The binder covers a mostly helical surface of its target, a DUF2218 domain-containing protein from an unclassified Shimia. Histidines and glutamines line one part of this surface, while phenylalanines sit among charged side chains where a helix runs into a loop.

Target sequence: MTSLSQTTILSPKARGYVTQLTQHFGHKIRVEHVESESECTAVFHFSAGTAHVRADEKSLTLSARAATVGQLRQVEDIIGAHLERFAFREDLRVVWSEENSIE

The starting design, a 68-residue minibinder, is: MKEILDNIHDKFQENLTFDQQAQVLKEGVAQMPPEYKKLFAKFDFDNLSDDDFLKVLDIMKAIYKKLQ

A model of the two together, with the target as the first chain:
Amino acid sequence: MTSLSQTTILSPKARGYVTQLTQHFGHKIRVEHVESESECTAVFHFSAGTAHVRADEKSLTLSARAATVGQLRQVEDIIGAHLERFAFREDLRVVWSEENSIE
Amino acid sequence: MKEILDNIHDKFQENLTFDQQAQVLKEGVAQMPPEYKKLFAKFDFDNLSDDDFLKVLDIMKAIYKKLQ
């Protein structure tokens, strides 16, 4: 089974943050980075799971995937904490969608 | 002080490696007034771990919010 969470953040600097994350992690883990005219994407292969990041001119979408909820929280914490700190001038807070929708 | 933090943020938007990012932080802290510089005294910017990198930025975020 795979646990998944996602968040979308509005920022005019979204593509810059993808570049910052890619450069920051690229010497420690496998990172797949693709640039196009209208958007860029990166996949971060952490030991606990993967993070998929996509940015266009106005938004940044992060997806975290892992085998367990505990590992999912690890992926969320790693990528989200770095983004929040790189974006320290913005009042940017990463809030993930809950995998466990309980009534 | 705000100018120093703005410059750090703007430089991070460039295509910098991790070591270059750490150098930007080191140079920015060196320019700070003493009351702010002391908040970073425990960090070794020439040998900065990822955890310490995050802690440095966390302090800068807190300062930036206070200066708003």

Every structure here, and every gain, loss or tie, comes from calculation rather than experiment. Each mutant is made from the baseline, the best design so far, and compared with it. All substitutions are in the binder.

## Position 53

What does Phe53Tyr do in the binder's fourth helix? Predicted affinity stays about level, so the baseline stands. Both rings rest against the target's His24 and Phe86, and the added hydroxyl finds no hydrogen-bond partner on the target. Elsewhere, new contacts appear while hydrogen bonds to the target's Gln20 and His24 disappear.

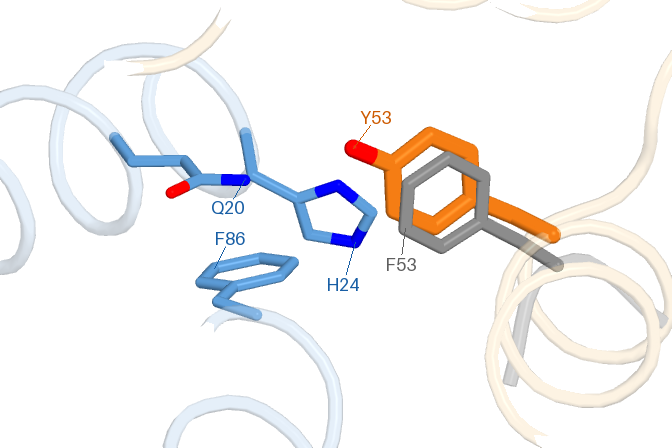
Phe53Tyr is shown near the target's Gln20, His24 and Phe86, with the old side chain gray, the new one orange and target residues blue. Each close-up shows one of several predicted models, with close polar atoms joined by dashes; the discussion ignores those that don't recur across predictions.

## Positions 18, 57 and 61

How do Phe18Val, in the second helix, and Leu57Ile and Lys61Ile, in the fourth, fare together? The mutant scores below the baseline and is dropped. Originally, Phe18 meets the target's His24 and His27, Leu57 its Arg85 and Phe86-adjacent loop residue Phe88, and Lys61 that same Phe88. The mutant cannot be placed reliably, so its contacts are unknown. Side chains that branch near the backbone may fit these sites poorly, but no single substitution can be blamed.

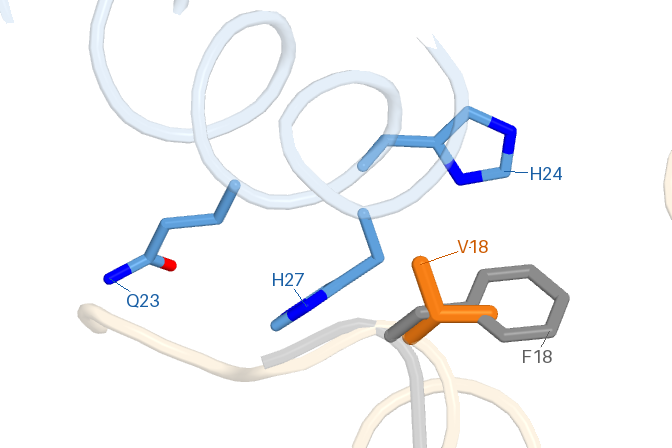
Phe18Val is shown with the target's Gln23, His24 and His27.

## Position 65

Does Lys65Ala, late in the fourth helix, make a difference? The calculation is essentially indifferent, and the baseline keeps its lysine. Neither side chain holds a steady contact with the target, which probably explains why removing the charge matters so little.

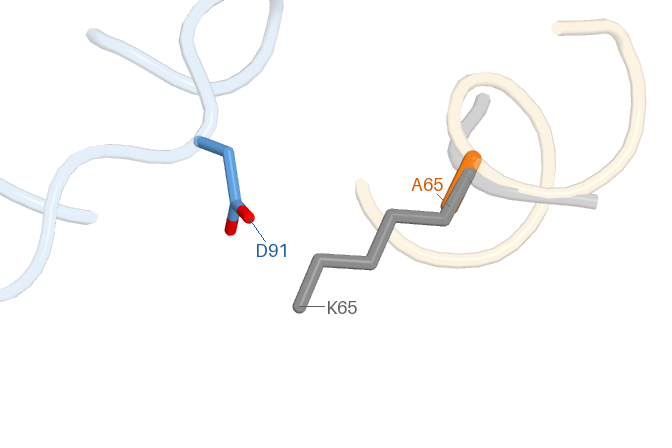
Lys65Ala is shown with the target's Asp91.

## Positions 12, 13 and 54

What follows from Phe12Leu and Gln13Met in the first helix, combined with Leu54Phe in the fourth? The modelled interaction is about as strong as before, and none is kept.

Leu12 preserves the backbone hydrogen bond to the target's Gln20 and the contact with its Phe86. Met13 gives up glutamine's hydrogen bond to Gln20 but adds the target's Gly16, Tyr17 and Phe86 to its contact with Lys13. Phe54 reaches the target's His24 and Phe86 as well as His82 and Arg85. Losses at binder positions 15, 18 and 21 may offset this broader packing.

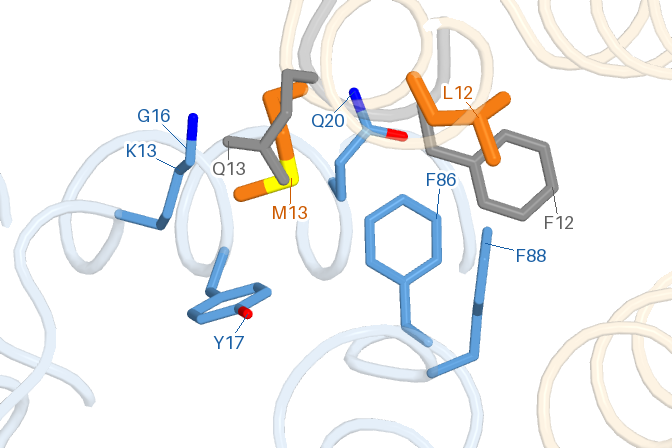
Gln13Met and Phe12Leu are shown with the target's Lys13, Gly16, Tyr17, Gln20, Phe86 and Phe88.

## An acid at position 64

What happens when Tyr64Asp puts a negative charge in the fourth helix? The mutant scores level with the baseline and is set aside. Tyrosine lies against the target's Phe88 and Arg89, whereas aspartate leaves Phe88 and forms a salt bridge with Arg89. The binder's Asp10 loses its own bridge to that arginine, so the charge pairing seems merely to have moved.

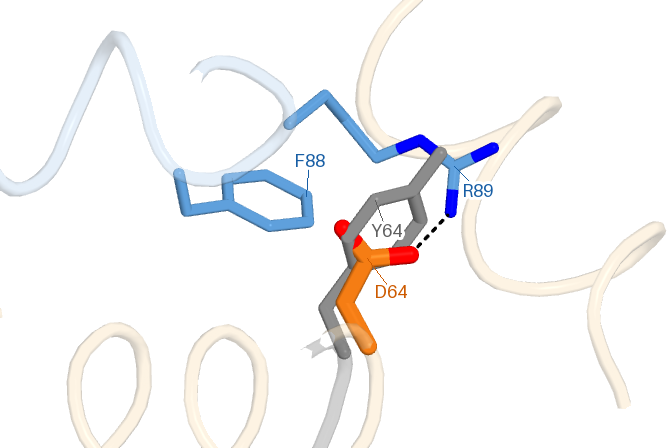
Tyr64Asp is shown with the target's Phe88 and Arg89.

## Leucine at position 18

What is the effect of Phe18Leu? Little change in affinity is expected, and the baseline stays. Phenylalanine spans the target's His24 and His27, while the smaller leucine touches only His27. An aromatic ring here appears dispensable.

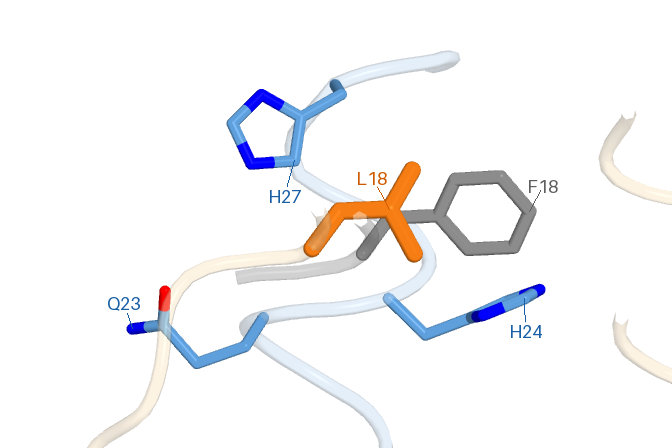
Phe18Leu is shown with the target's Gln23, His24 and His27.

## Position 50

How does the fourth helix take to Asp50Ile? This substitution is expected to reduce affinity and is discarded. Aspartate hydrogen-bonds to the target's His24 and His82, something isoleucine's hydrocarbon side chain cannot do. The mutant yields no trustworthy bound arrangement, so the loss of polar pairing is a plausible cause rather than a demonstrated one.

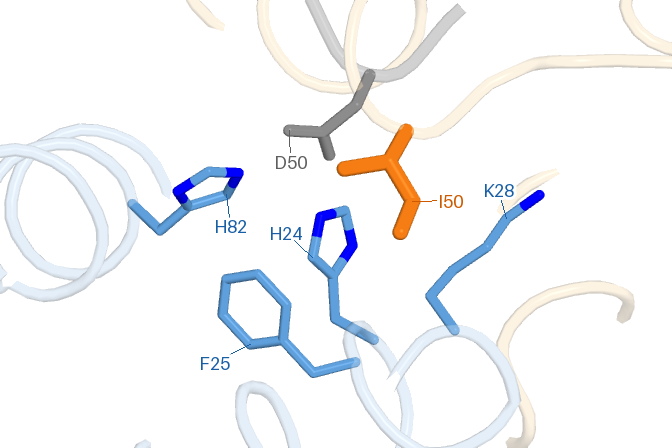
Asp50Ile is shown with the target's His24, Phe25, Lys28 and His82.

## Positions 13 and 57

What comes of pairing Gln13Pro with Leu57Val? The mutant is predicted to bind more weakly, and the baseline is retained. The binder's Gln13 touches the target's Lys13 and hydrogen-bonds to its Gln20, while Leu57 lies against its Arg85 and Phe88. Where the mutant sits is uncertain. Proline may disturb the first helix, and valine may be too short for its site, but their effects cannot be separated.

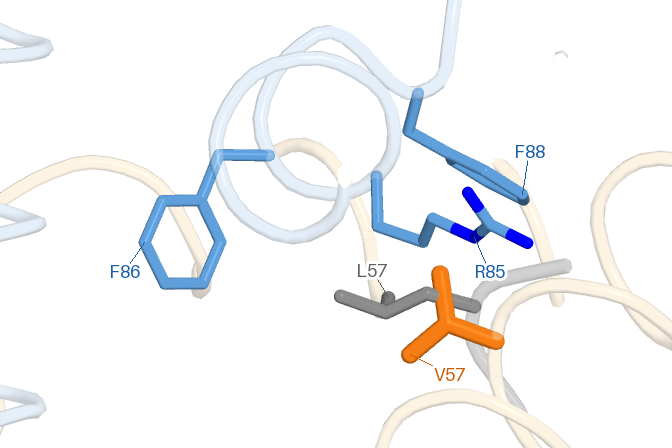
Leu57Val is shown with the target's Arg85, Phe86 and Phe88.

## An amide at position 64

And what of Tyr64Gln? The calculation finds little to choose between them, so tyrosine remains. Glutamine hydrogen-bonds to the target's Arg89 but gives up Phe88. As with aspartate, the binder's Asp10 loses its salt bridge and its Leu5 comes against the target's Phe88 and Arg89, perhaps compensating for the missing ring.

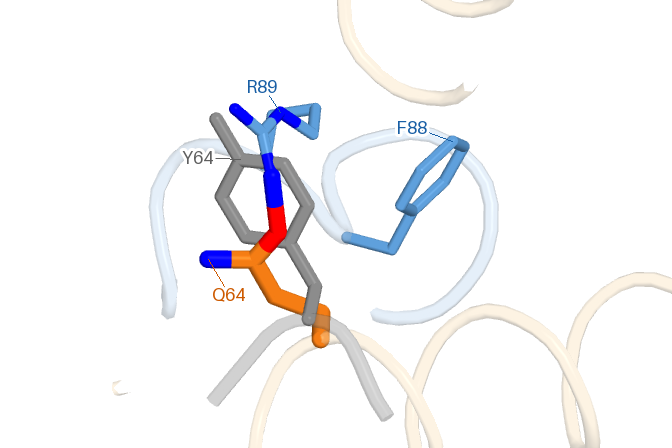
Tyr64Gln is shown with the target's Phe88 and Arg89.

## Asparagine at position 54

How does the polar substitution Leu54Asn compare? Computed affinity hardly moves, and it is not adopted. Asparagine keeps leucine's contacts with the target's His82 and Arg85 and adds a hydrogen bond to His82. The binder's Gln21 meanwhile loses its hydrogen bond to the target's His24, which may cancel any benefit.

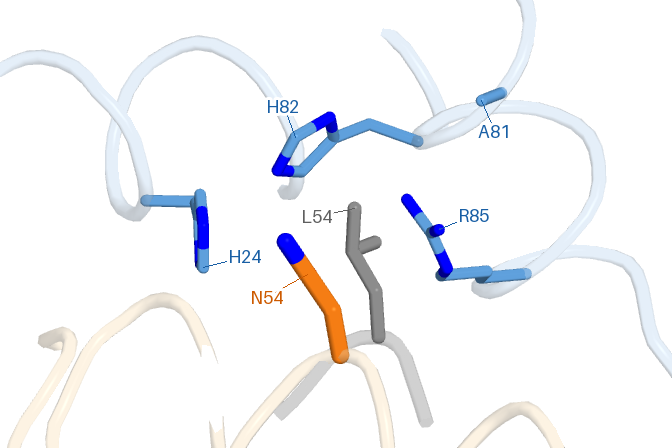
Leu54Asn is shown with the target's His24, Ala81, His82 and Arg85.

## Tryptophan at position 18

What does the larger ring of Phe18Trp bring? The mutant scores about the same as the baseline, which is kept. Tryptophan meets the target's His24 and His27, just as phenylalanine does. Together with the leucine result, this suggests that the site accepts several bulky side chains without rewarding extra size.

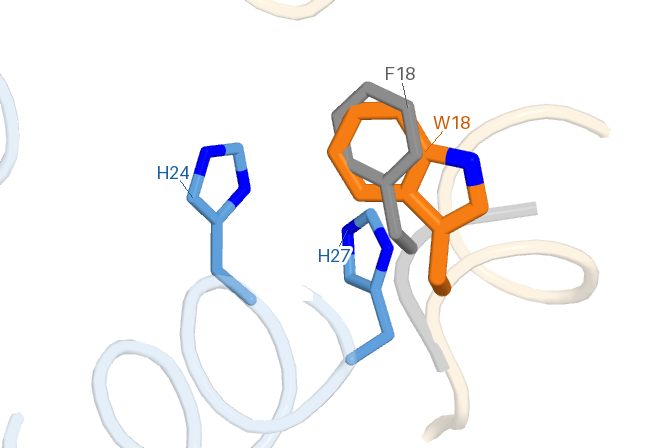
Phe18Trp is shown with the target's His24 and His27.

## Position 8

Does the change of branching in Ile8Leu matter in the first helix? The modelled interaction is roughly unchanged, and isoleucine stays. Isoleucine rests against the target's Phe88, which leucine only grazes. This contact may count for little, or new ones at binder positions 57 and 58 may make up for it.

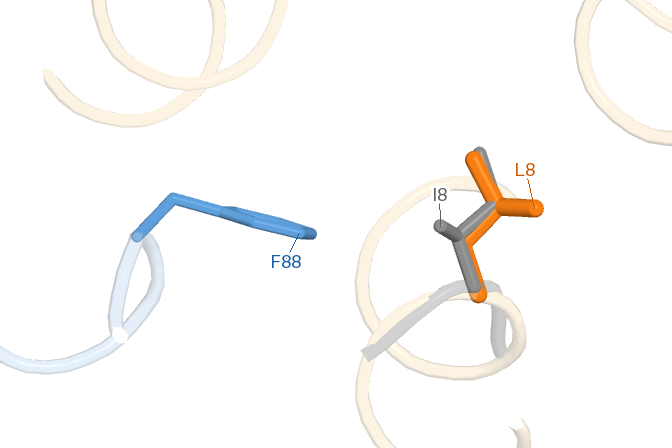
Ile8Leu is shown with the target's Phe88.

## Positions 60 and 61

What do the fourth-helix neighbors Met60Ile and Lys61Arg do together? They are expected to enhance affinity, and the mutant becomes the baseline.

Met60 has no lasting contact with the target, but Ile60 settles against its Phe88. Arg61 keeps lysine's contact with that ring and adds a salt bridge to the target's Glu84, although it also approaches the positively charged Arg85. The added nonpolar contact, the charge pair or both could be responsible.

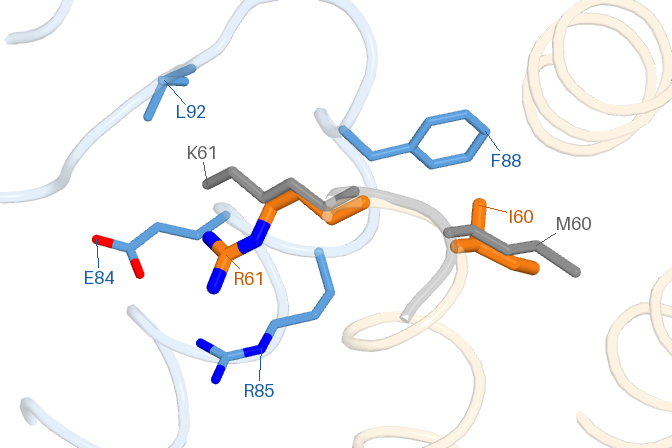
Lys61Arg and Met60Ile are shown with the target's Glu84, Arg85, Phe88 and Leu92.

## Methionine at position 54

How does Leu54Met fare in this baseline? It is favored by the calculation and carried forward. Both residues touch the target's Ala81, His82 and Arg85, so the partners alone do not explain the gain. Methionine's flexible, unbranched chain may fit them more comfortably. Elsewhere, the binder regains contacts with the target's Lys13 and Thr19, while its Asp50 loses the hydrogen bond to the target's His82.

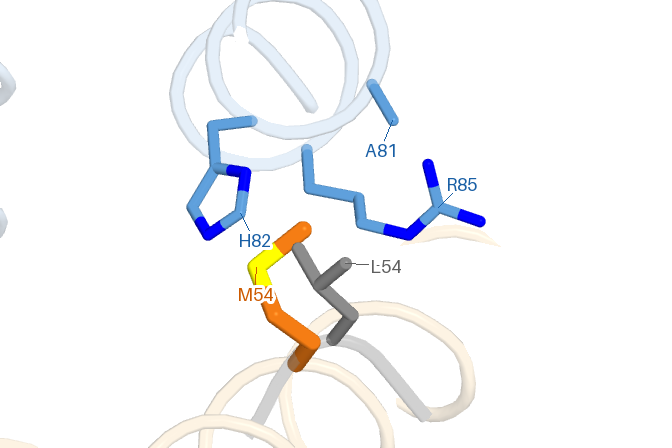
Leu54Met is shown with the target's Ala81, His82 and Arg85.

## Position 21

What results from Gln21Met in the second helix? The modelled interaction gets stronger, and methionine joins the baseline. Glutamine hydrogen-bonds to the target's His24 and the backbone of its Gln20; methionine instead nestles against Gln20 and Phe86. The binder's Phe12 also recovers its backbone hydrogen bond to Gln20, though positions 13 and 15 lose theirs to the target. Nonpolar contact may suit this spot, since burying an amide costs it favorable interactions with water.

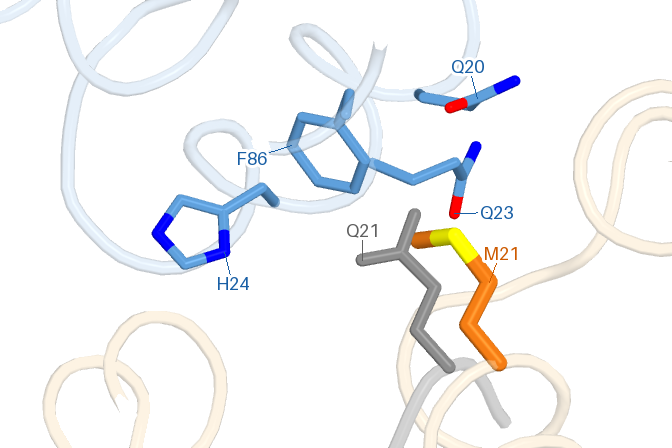
Gln21Met is shown with the target's Gln20, Gln23, His24 and Phe86.

## Positions 9, 13 and 22

What happens with His9Tyr and Gln13Met in the first helix, plus Ala22Lys in the second? The mutant is predicted to bind more tightly, and all three are kept.

Tyr9 retains histidine's hydrogen bond to the target's Tyr17 and its contacts with Phe88 and Arg89, and also reaches the target's Lys13 and Ala87. Met13 extends from the target's Lys13 to Gly16 and Tyr17. Position 22 makes no steady contact before or after. Fuller coverage around Tyr17 is a likely explanation, but no substitution is isolated, and Gln13Met also appeared in an earlier neutral combination.

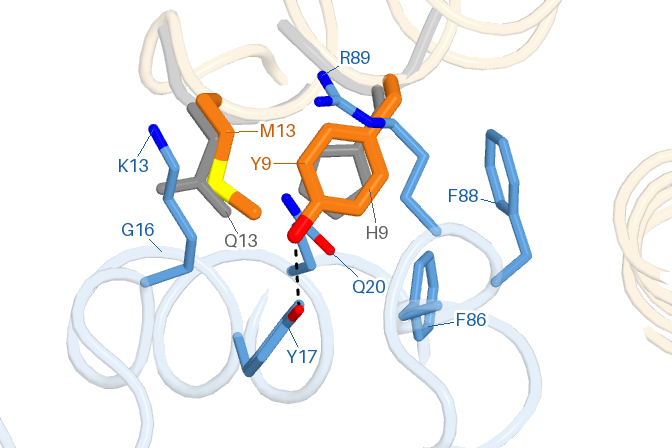
His9Tyr and Gln13Met are shown with the target's Lys13, Gly16, Tyr17, Gln20, Phe86, Phe88 and Arg89.

## The resulting design

The best design carries His9Tyr, Gln13Met, Gln21Met, Ala22Lys, Leu54Met, Met60Ile and Lys61Arg. It scores far above the start, and its interface is predicted with confidence.

Final sequence: MKEILDNIYDKFMENLTFDQMKQVLKEGVAQMPPEYKKLFAKFDFDNLSDDDFMKVLDIIRAIYKKLQ

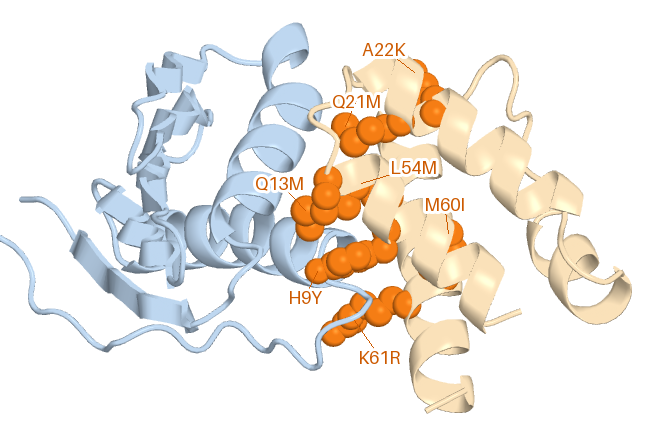
The final complex is shown with the target pale blue, the binder pale orange and the side chains that differ from the start as orange spheres.

## What the target asks of a binder

The predictions favor nonpolar cover over the target's Phe86 and Phe88, supplied by the binder's Ile8, Phe12, Phe53, Leu57, Ile60 and Tyr64. Methionine is favored at binder positions 54 and 21, although Met21 is not among the final model's contacts. Tyr9 and Met13, favored as part of a combination, cover the target's Lys13 and Tyr17.

Around this core, the models pair opposite charges: the binder's Asp6 and Asp10 with the target's Arg89, Asp58 with Arg85, and Arg61 with Glu84. They also favor keeping the binder's Asp50, which ends up hydrogen-bonded to the target's His27 and salt-bridged to its Lys28. Binder positions 18, 64 and 65 tolerate some variety.

The calculations argue against isoleucine at position 50 and, less specifically, against the combinations that put proline at 13 or valine or isoleucine at 57. They give no reason to add a hydrogen bond or salt bridge that merely displaces another.